The starting design is a 92-residue helical minibinder that lies against a Fis family transcriptional regulator from Burkholderia ubonensis, mostly through its first helix. All structures and binding changes described here come from computer prediction, not laboratory measurement.

Target sequence: MRKNPFGGRRPLTKTQLLPLPTDYVRRLSLKHHLALAVLRDGRGDVDSLSTLLNVVALAYQLDAAETGPADSARFRCAKQALEACVARAERGEPFTLTVAERAAIAPVLVHHDAQLARVPSHRYLEALERVAVRNVF

Starting binder: EEEEEENMSSSEFFRRLLNRLDAIRELAEHGKSKVVKRVIKRLLRIAKKVKGISKKSISALRKMVKIYERYSDDDEDDKEELIRLLREVIRN

Predicted structure:
């Protein structure tokens, strides 16, 4: 049922230079780590995979914007791990991650938590748009 | 860009969708409905051109466009419907 007339739209201003709201950062971190946990437990789905693929690309974009890509191998390994899971799912296999794949992905999530804690809101949105529109990583 | 879309396999289309869907949701949370709708309409246009994309998957993408026209992401039914639609595309 979609009877939700309360007008819950909360557009951010275009010039938001402040950090992301703490509640939002906490919800993002929870979403990301839960996605990994359900894939670890064999209870993942396409949403879990999309979440993690997105986080890896976003973490890369934020690093590239801040300091330039000093070392992309970590992000590439995490992306490859997720793509291996996608390939298995395309063959009809369960949505699960191997131990090695989880080991490649988890550090990126932790790194991204630190990014979220310090990134200005407008830079987060710019990176998010790059992932959604182009995803060049 | 349009030429690239004509040679895309259904597997490649699916991977592009997965790589964008969560970011699209987060953009919608931030009120970027114009960007969101633009990206999903582009995905739909690509899907119509890609050989091997089922009519069910194309219908699913049309429904996603309709959901984002309302841009109400606080509705759990909409989120579940998006996940179901994505699974349809993957399985086909």
């Amino acid at each position: 049922m979609r009877k939700n007339p309360f007008g819950g739209r909360r557009p951010l201003t275009k010039t938001q230079l402040l950090p992301l709201p703490t509640d939002y950062v906490r919800r993002l971190s929870l979403k990301h780590h839960l996605a990994l946990a359900v894939l670890r437990d064999g209870r993942g789905d396409v949403d879990s995979l999309s979440t993690l693929l997105n986080v890896v690309a976003l973490a890369y974009q934020l690093d590239a914007a801040e300091t330039g890509p000093a070392d992309s191998a970590r992000f590439r390994c995490a992306k490859q791990a997720l793509e291996a899971c996608v390939a298995r799912a395309e063959r009809g296999e369960p949505f699960t991650l191997t131990v090695a794949e989880r080991a490649a992905i988890a550090p990126v999530l932790v790194h991204h938590d630190a990014q979220l804690a310090r990134v200005p809101s407008h830079r987060y949105l710019e990176a998010l748009e790059r992932v959604a529109v182009r995803n060049v990583f | 860009e349009e030429e690239e879309e004509e040679n895309m396999s259904s597997s490649e289309f699916f991977r592009r969708l997965l790589n964008r869907l969560d970011a699209i949701r987060e953009l919608a949370e931030h009120g970027k409905s114009k960007v969101v709708k633009r990206v999903i309409k582009r995905l739909l246009r690509i899907a119509k051109k890609v050989k091997g994309i089922s009519k069910k998957s194309i219908s699913a993408l049309r429904k996603m466009v309709k959901i984002y026209e309302r841009y109400s992401d606080d509705d759990e039914d909409d989120k579940e419907e998006l996940i179901r639609l994505l699974r349809e595309v993957i399985r086909n």

Along helix 1, binder F14 and L18 meet target V86, with L18 also reaching V46 and L53. Binder D22 and E26 form salt bridges with target K31, and binder R25 pairs with target D47. Binder R20, A23, L27 and H30 line the target's stretch from L125 to R134, while helices 2 and 4 add flanking contacts. Each mutant is made from, and compared with, the best design so far, called the template.

## K32->R

Problem: What does K32->R do in the loop after the binder's first helix?

Solution: The mutant ranks about level with the template and is not kept. Lysine only grazes target L125 and E129, whereas arginine forms a salt bridge with E129. Small packing losses at binder A23 and V39 may offset that gain.

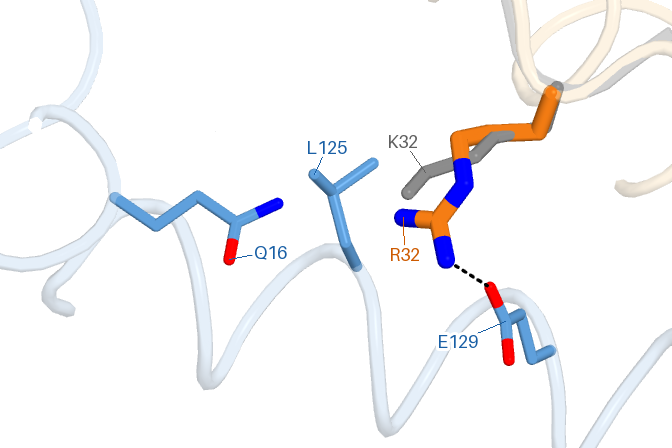
K32->R near target L125 and E129, with the old side chain gray, the new one orange and target residues blue. The close-ups each come from a single predicted structure, whose polar contacts are dashed; the text counts only contacts that most of the models share.

## E26->W

Problem: How does E26->W, a large ring in place of a charge on helix 1, affect binding?

Solution: This mutant is predicted to bind far more weakly and is dropped. Tryptophan keeps glutamate's hydrogen bond to target Y24 and contact with L128, and adds packing against Y24, Y124 and L125, but loses the salt bridge to K31. Binder H30 also loses its hydrogen bond to target Y24 and its contact with L125, suggesting that the ring crowds its neighbor.

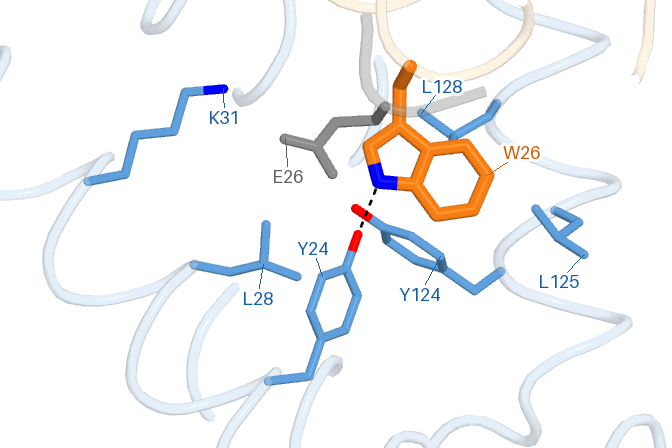
E26->W among target Y24, K31, Y124, L125 and L128.

## A23->N

Problem: What follows when A23->N puts a polar amide on helix 1?

Solution: The design ranks lower, so alanine stays. Its methyl group nestles among target L128, V131 and A132. Asparagine hydrogen-bonds to target N54 and the L128 backbone but no longer touches V131. The new bonds probably fail to repay the cost of burying a larger, polar group in this mostly nonpolar spot.

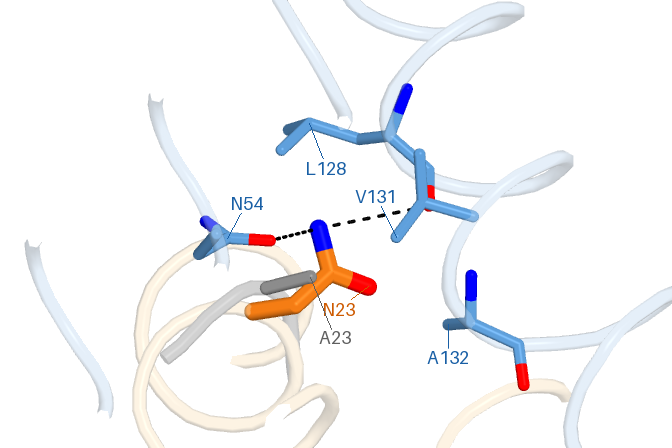
A23->N beside target N54, L128, V131 and A132.

## I24->A

Problem: What is the effect of shortening a helix 1 side chain with I24->A?

Solution: Predicted binding is essentially unchanged, and the template stands. Both residues only brush target A132, so this position seems to contribute little to the interface.

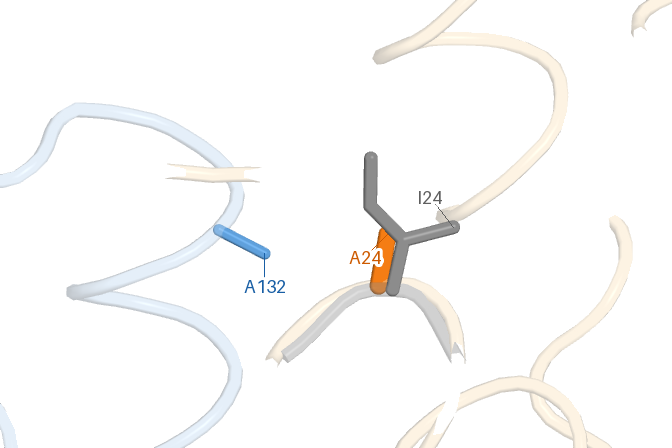
I24->A next to target A132.

## E26->Y

Problem: How does E26->Y, an aromatic ring with a hydroxyl on helix 1, fare?

Solution: It ranks far lower and is discarded. Tyrosine lies against target Y24, Y124, L125 and L128, giving up glutamate's bonds to Y24 and K31. As with tryptophan, binder H30 loses its hydrogen bond to target Y24, which again points to crowding.

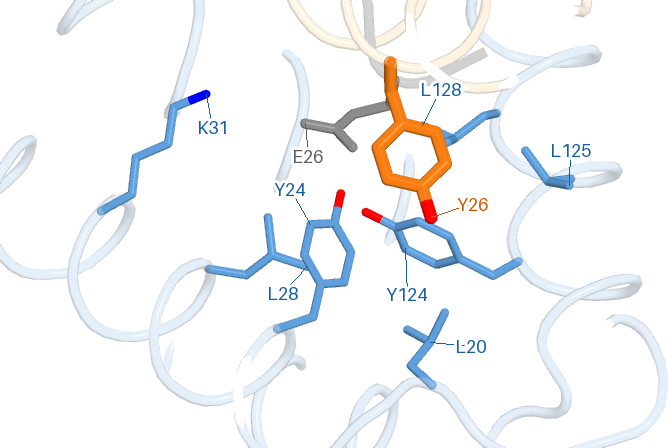
E26->Y with target Y24, K31, Y124, L125 and L128.

## N19->R

Problem: What does a positive charge from N19->R do on helix 1?

Solution: The ranking hardly moves, and asparagine remains. Arginine preserves the backbone hydrogen bond with target N135, adds another with N54 and pairs with E83. Elsewhere, binder R87 loses its salt bridge to target D45, so gains and losses may cancel.

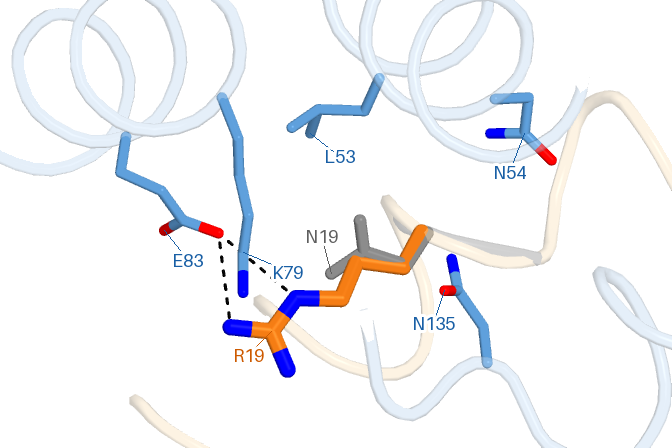
N19->R near target N54, E83 and N135.

## Y71->W

Problem: What happens when Y71->W enlarges a ring on helix 3?

Solution: The mutant is predicted to bind about as tightly as the template, which stays. Neither ring makes lasting contact with the target, the likely reason the swap matters so little.

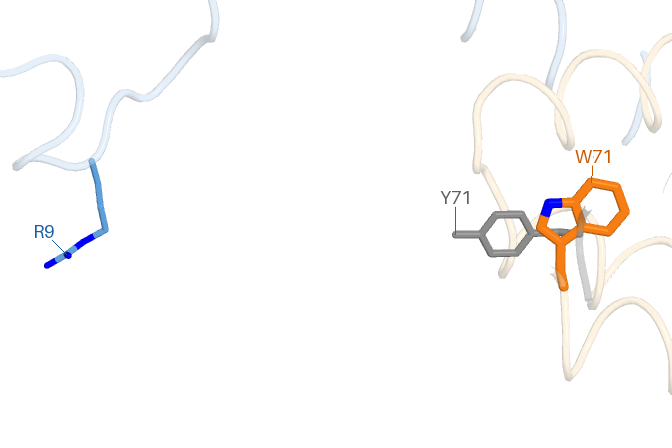
Y71->W shown with target R9.

## E26->L

Problem: How does E26->L, a branched nonpolar side chain on helix 1, affect binding?

Solution: This mutant is predicted to bind far more tightly and becomes the template. Leucine retains the contact with target L128 while giving up the bonds to Y24 and K31. Binder D22 gains a hydrogen bond to target N54, and binder K56 and K63 now touch target F95 and D47, respectively, although binder R15 and A23 lose some contacts.

Both aromatic mutants also lose the salt bridge, so that loss alone cannot account for their ranking. A plausible reading is that this site favors a nonpolar side chain of moderate size, which can meet target L128 without disturbing binder H30.

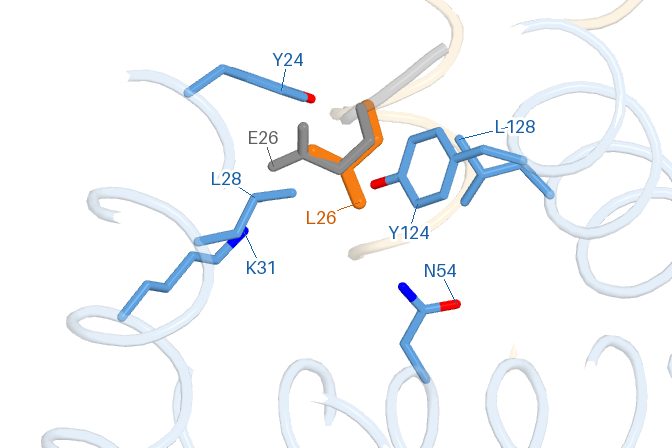
E26->L among target Y24, K31, N54 and L128.

## R20->K

Problem: What comes of R20->K, exchanging one positive residue for another on helix 1?

Solution: It ranks far below the new template and is not kept. Arginine rests on target A132 and hydrogen-bonds to its backbone. Lysine does both and also bonds to the backbone of target V131 and R134. Binder K56 and K63 lose their target contacts, but nothing local explains so large a drop.

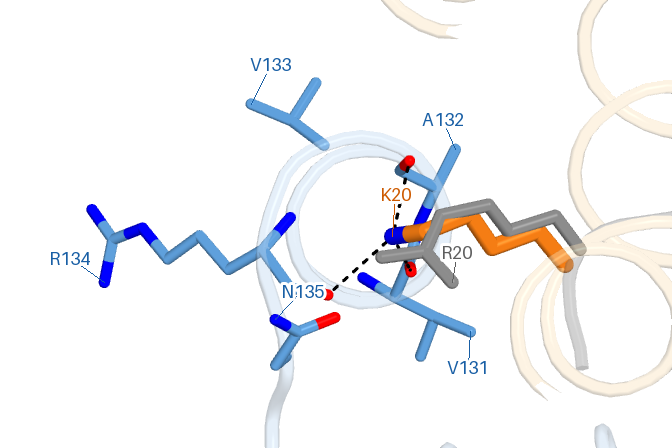
R20->K beside target V131, A132 and R134.

## R20->W

Problem: How does the same helix 1 position respond to R20->W?

Solution: Binding is predicted to be much weaker, so arginine stays. Tryptophan leans on target V136 and gives up both the packing and the backbone bond at A132, which binder V39 also stops touching. The ring seems a poor substitute for a flexible hydrogen-bond donor at the end of this target helix.

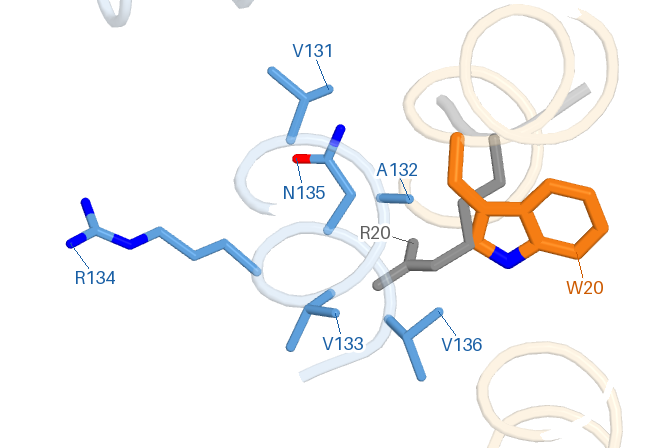
R20->W along the target stretch from V131 to V136.

## K63->S

Problem: What does K63->S, a short neutral residue in place of a charge on helix 3, do?

Solution: The mutant ranks higher and becomes the template, carrying L26 with it. Lysine touches target D47 and forms a salt bridge there, whereas serine has no stable target contact. Binder N19 takes over from L18 against target L53. These contacts do not clearly explain the gain, though an exposed salt bridge is often worth little in water.

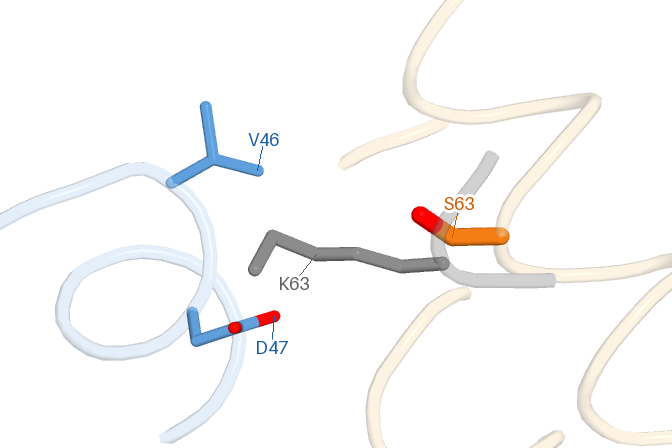
K63->S near target V46 and D47.

## A60->I

Problem: What is the effect of adding nonpolar bulk to helix 3 with A60->I?

Solution: The design ranks about the same, and alanine is retained. Isoleucine reaches target V46, where alanine has no regular contact. However, binder L18 loses target L49, so packing may simply be redistributed.

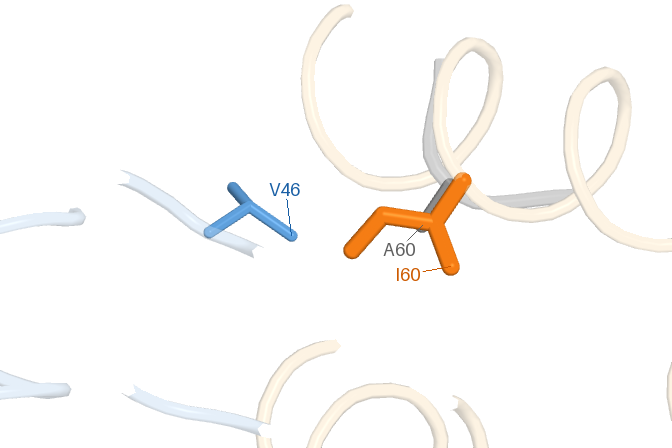
A60->I next to target V46.

## E1->P

Problem: What happens with E1->P, in the loop that begins the binder?

Solution: Predicted binding stays much the same, and so the template is unchanged. Glutamate makes a backbone hydrogen bond with target R134, while proline makes no persistent contact. A bond from a presumably mobile chain end appears dispensable.

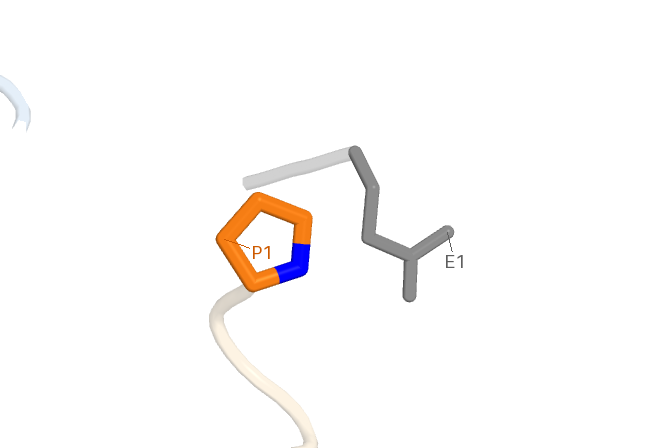
E1->P, with the old binder laid onto the new pose.

## L27->N

Problem: How does L27->N, a polar residue of similar shape on helix 1, fare?

Solution: It is predicted to bind far more weakly and is dropped. Leucine lies against target L128 and E129. Asparagine still touches target L128 and bonds to its backbone, but loses E129. As at binder position 23, a hydrogen bond apparently cannot replace nonpolar packing on this target helix.

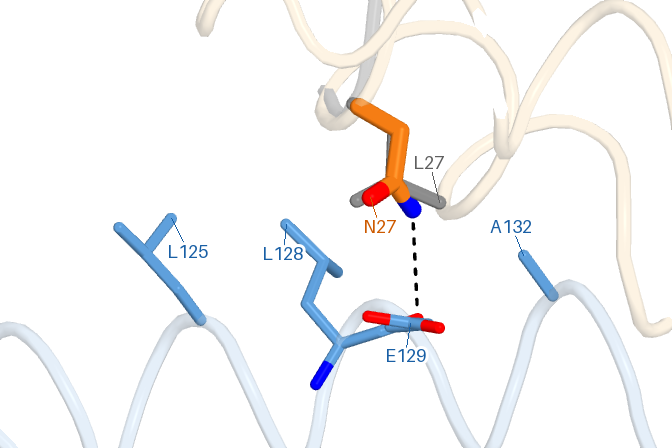
L27->N beside target L125, L128, E129 and A132.

## R20->K with S63

Problem: What does R20->K do on helix 1 now that the template carries S63?

Solution: This time it ranks about level, and arginine remains. Lysine again keeps the contacts with target A132 and adds backbone bonds to V131 and R134, while binder R16 gains contact with target N135. The same lysine contacts accompany very different outcomes, so the earlier drop may reflect the surrounding design or variability in the prediction.

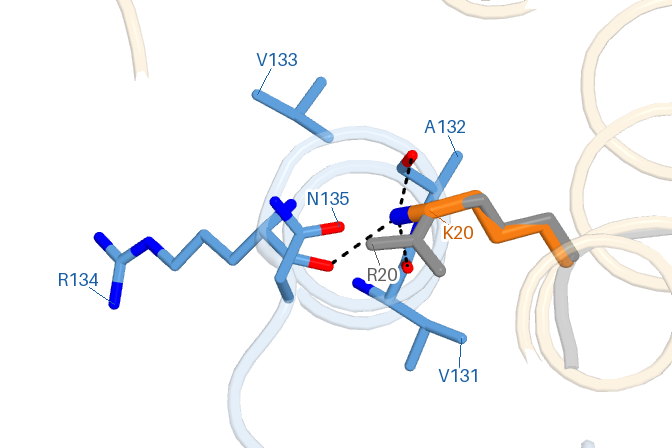
R20->K with target V131, A132, R134 and N135.

## K32->R with L26 and S63

Problem: How does the loop mutation K32->R fare on the current template?

Solution: Predicted binding is again about equal, and the mutation is not adopted. Arginine turns lysine's glancing approach to target L125 and E129 into a salt bridge with E129. Nothing is lost elsewhere this time, suggesting that the bridge itself adds little.

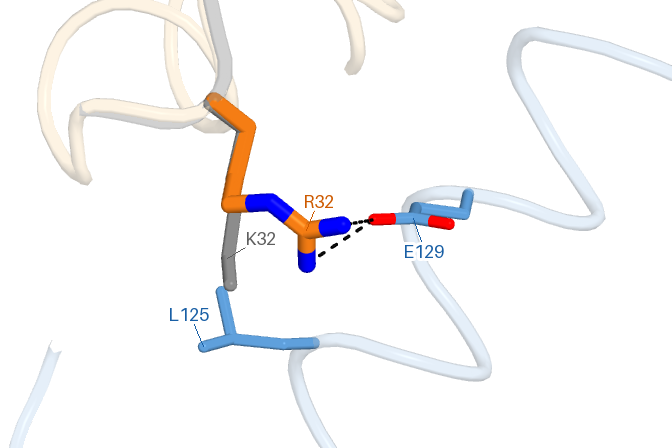
K32->R near target L125 and E129.

## The design and its target

The best design is E26->L + K63->S, which is predicted to bind far more tightly than the start, with a confidently modelled interface.

Final binder: EEEEEENMSSSEFFRRLLNRLDAIRLLAEHGKSKVVKRVIKRLLRIAKKVKGISKKSISALRSMVKIYERYSDDDEDDKEELIRLLREVIRN

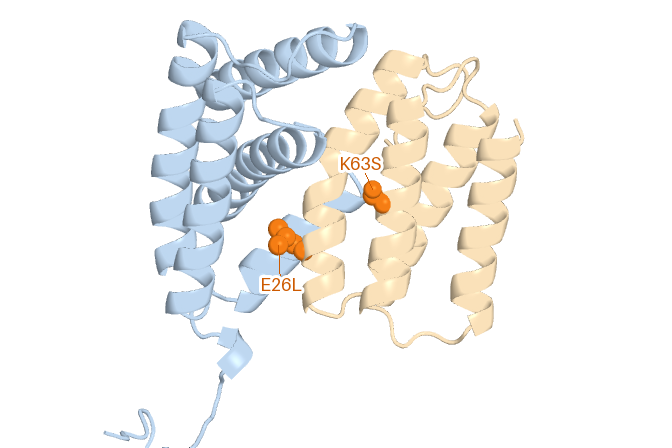
The final complex, with the target pale blue, the binder pale orange and the side chains from E26->L + K63->S as orange spheres.

The predictions favor an interface carried by binder helix 1. Its nonpolar F14 and L18 cover the region around target V86, and its charged D22 and R25 pair with target K31 and D47, although no mutant tests these positions. Facing the target helix around L128 and A132, the binder does best with a small alanine at 23 and leucines at 26 and 27. Arginine is the safest choice at binder position 20, where it bonds to the target backbone, and serine is preferred to lysine at 63.

The predictions disfavor aromatic rings at binder position 26, tryptophan at 20, and asparagine at 23 or 27. Added salt bridges from positions 19 and 32 bring no clear benefit. In these models, the target rewards nonpolar side chains of fitting size more than extra polar bonds.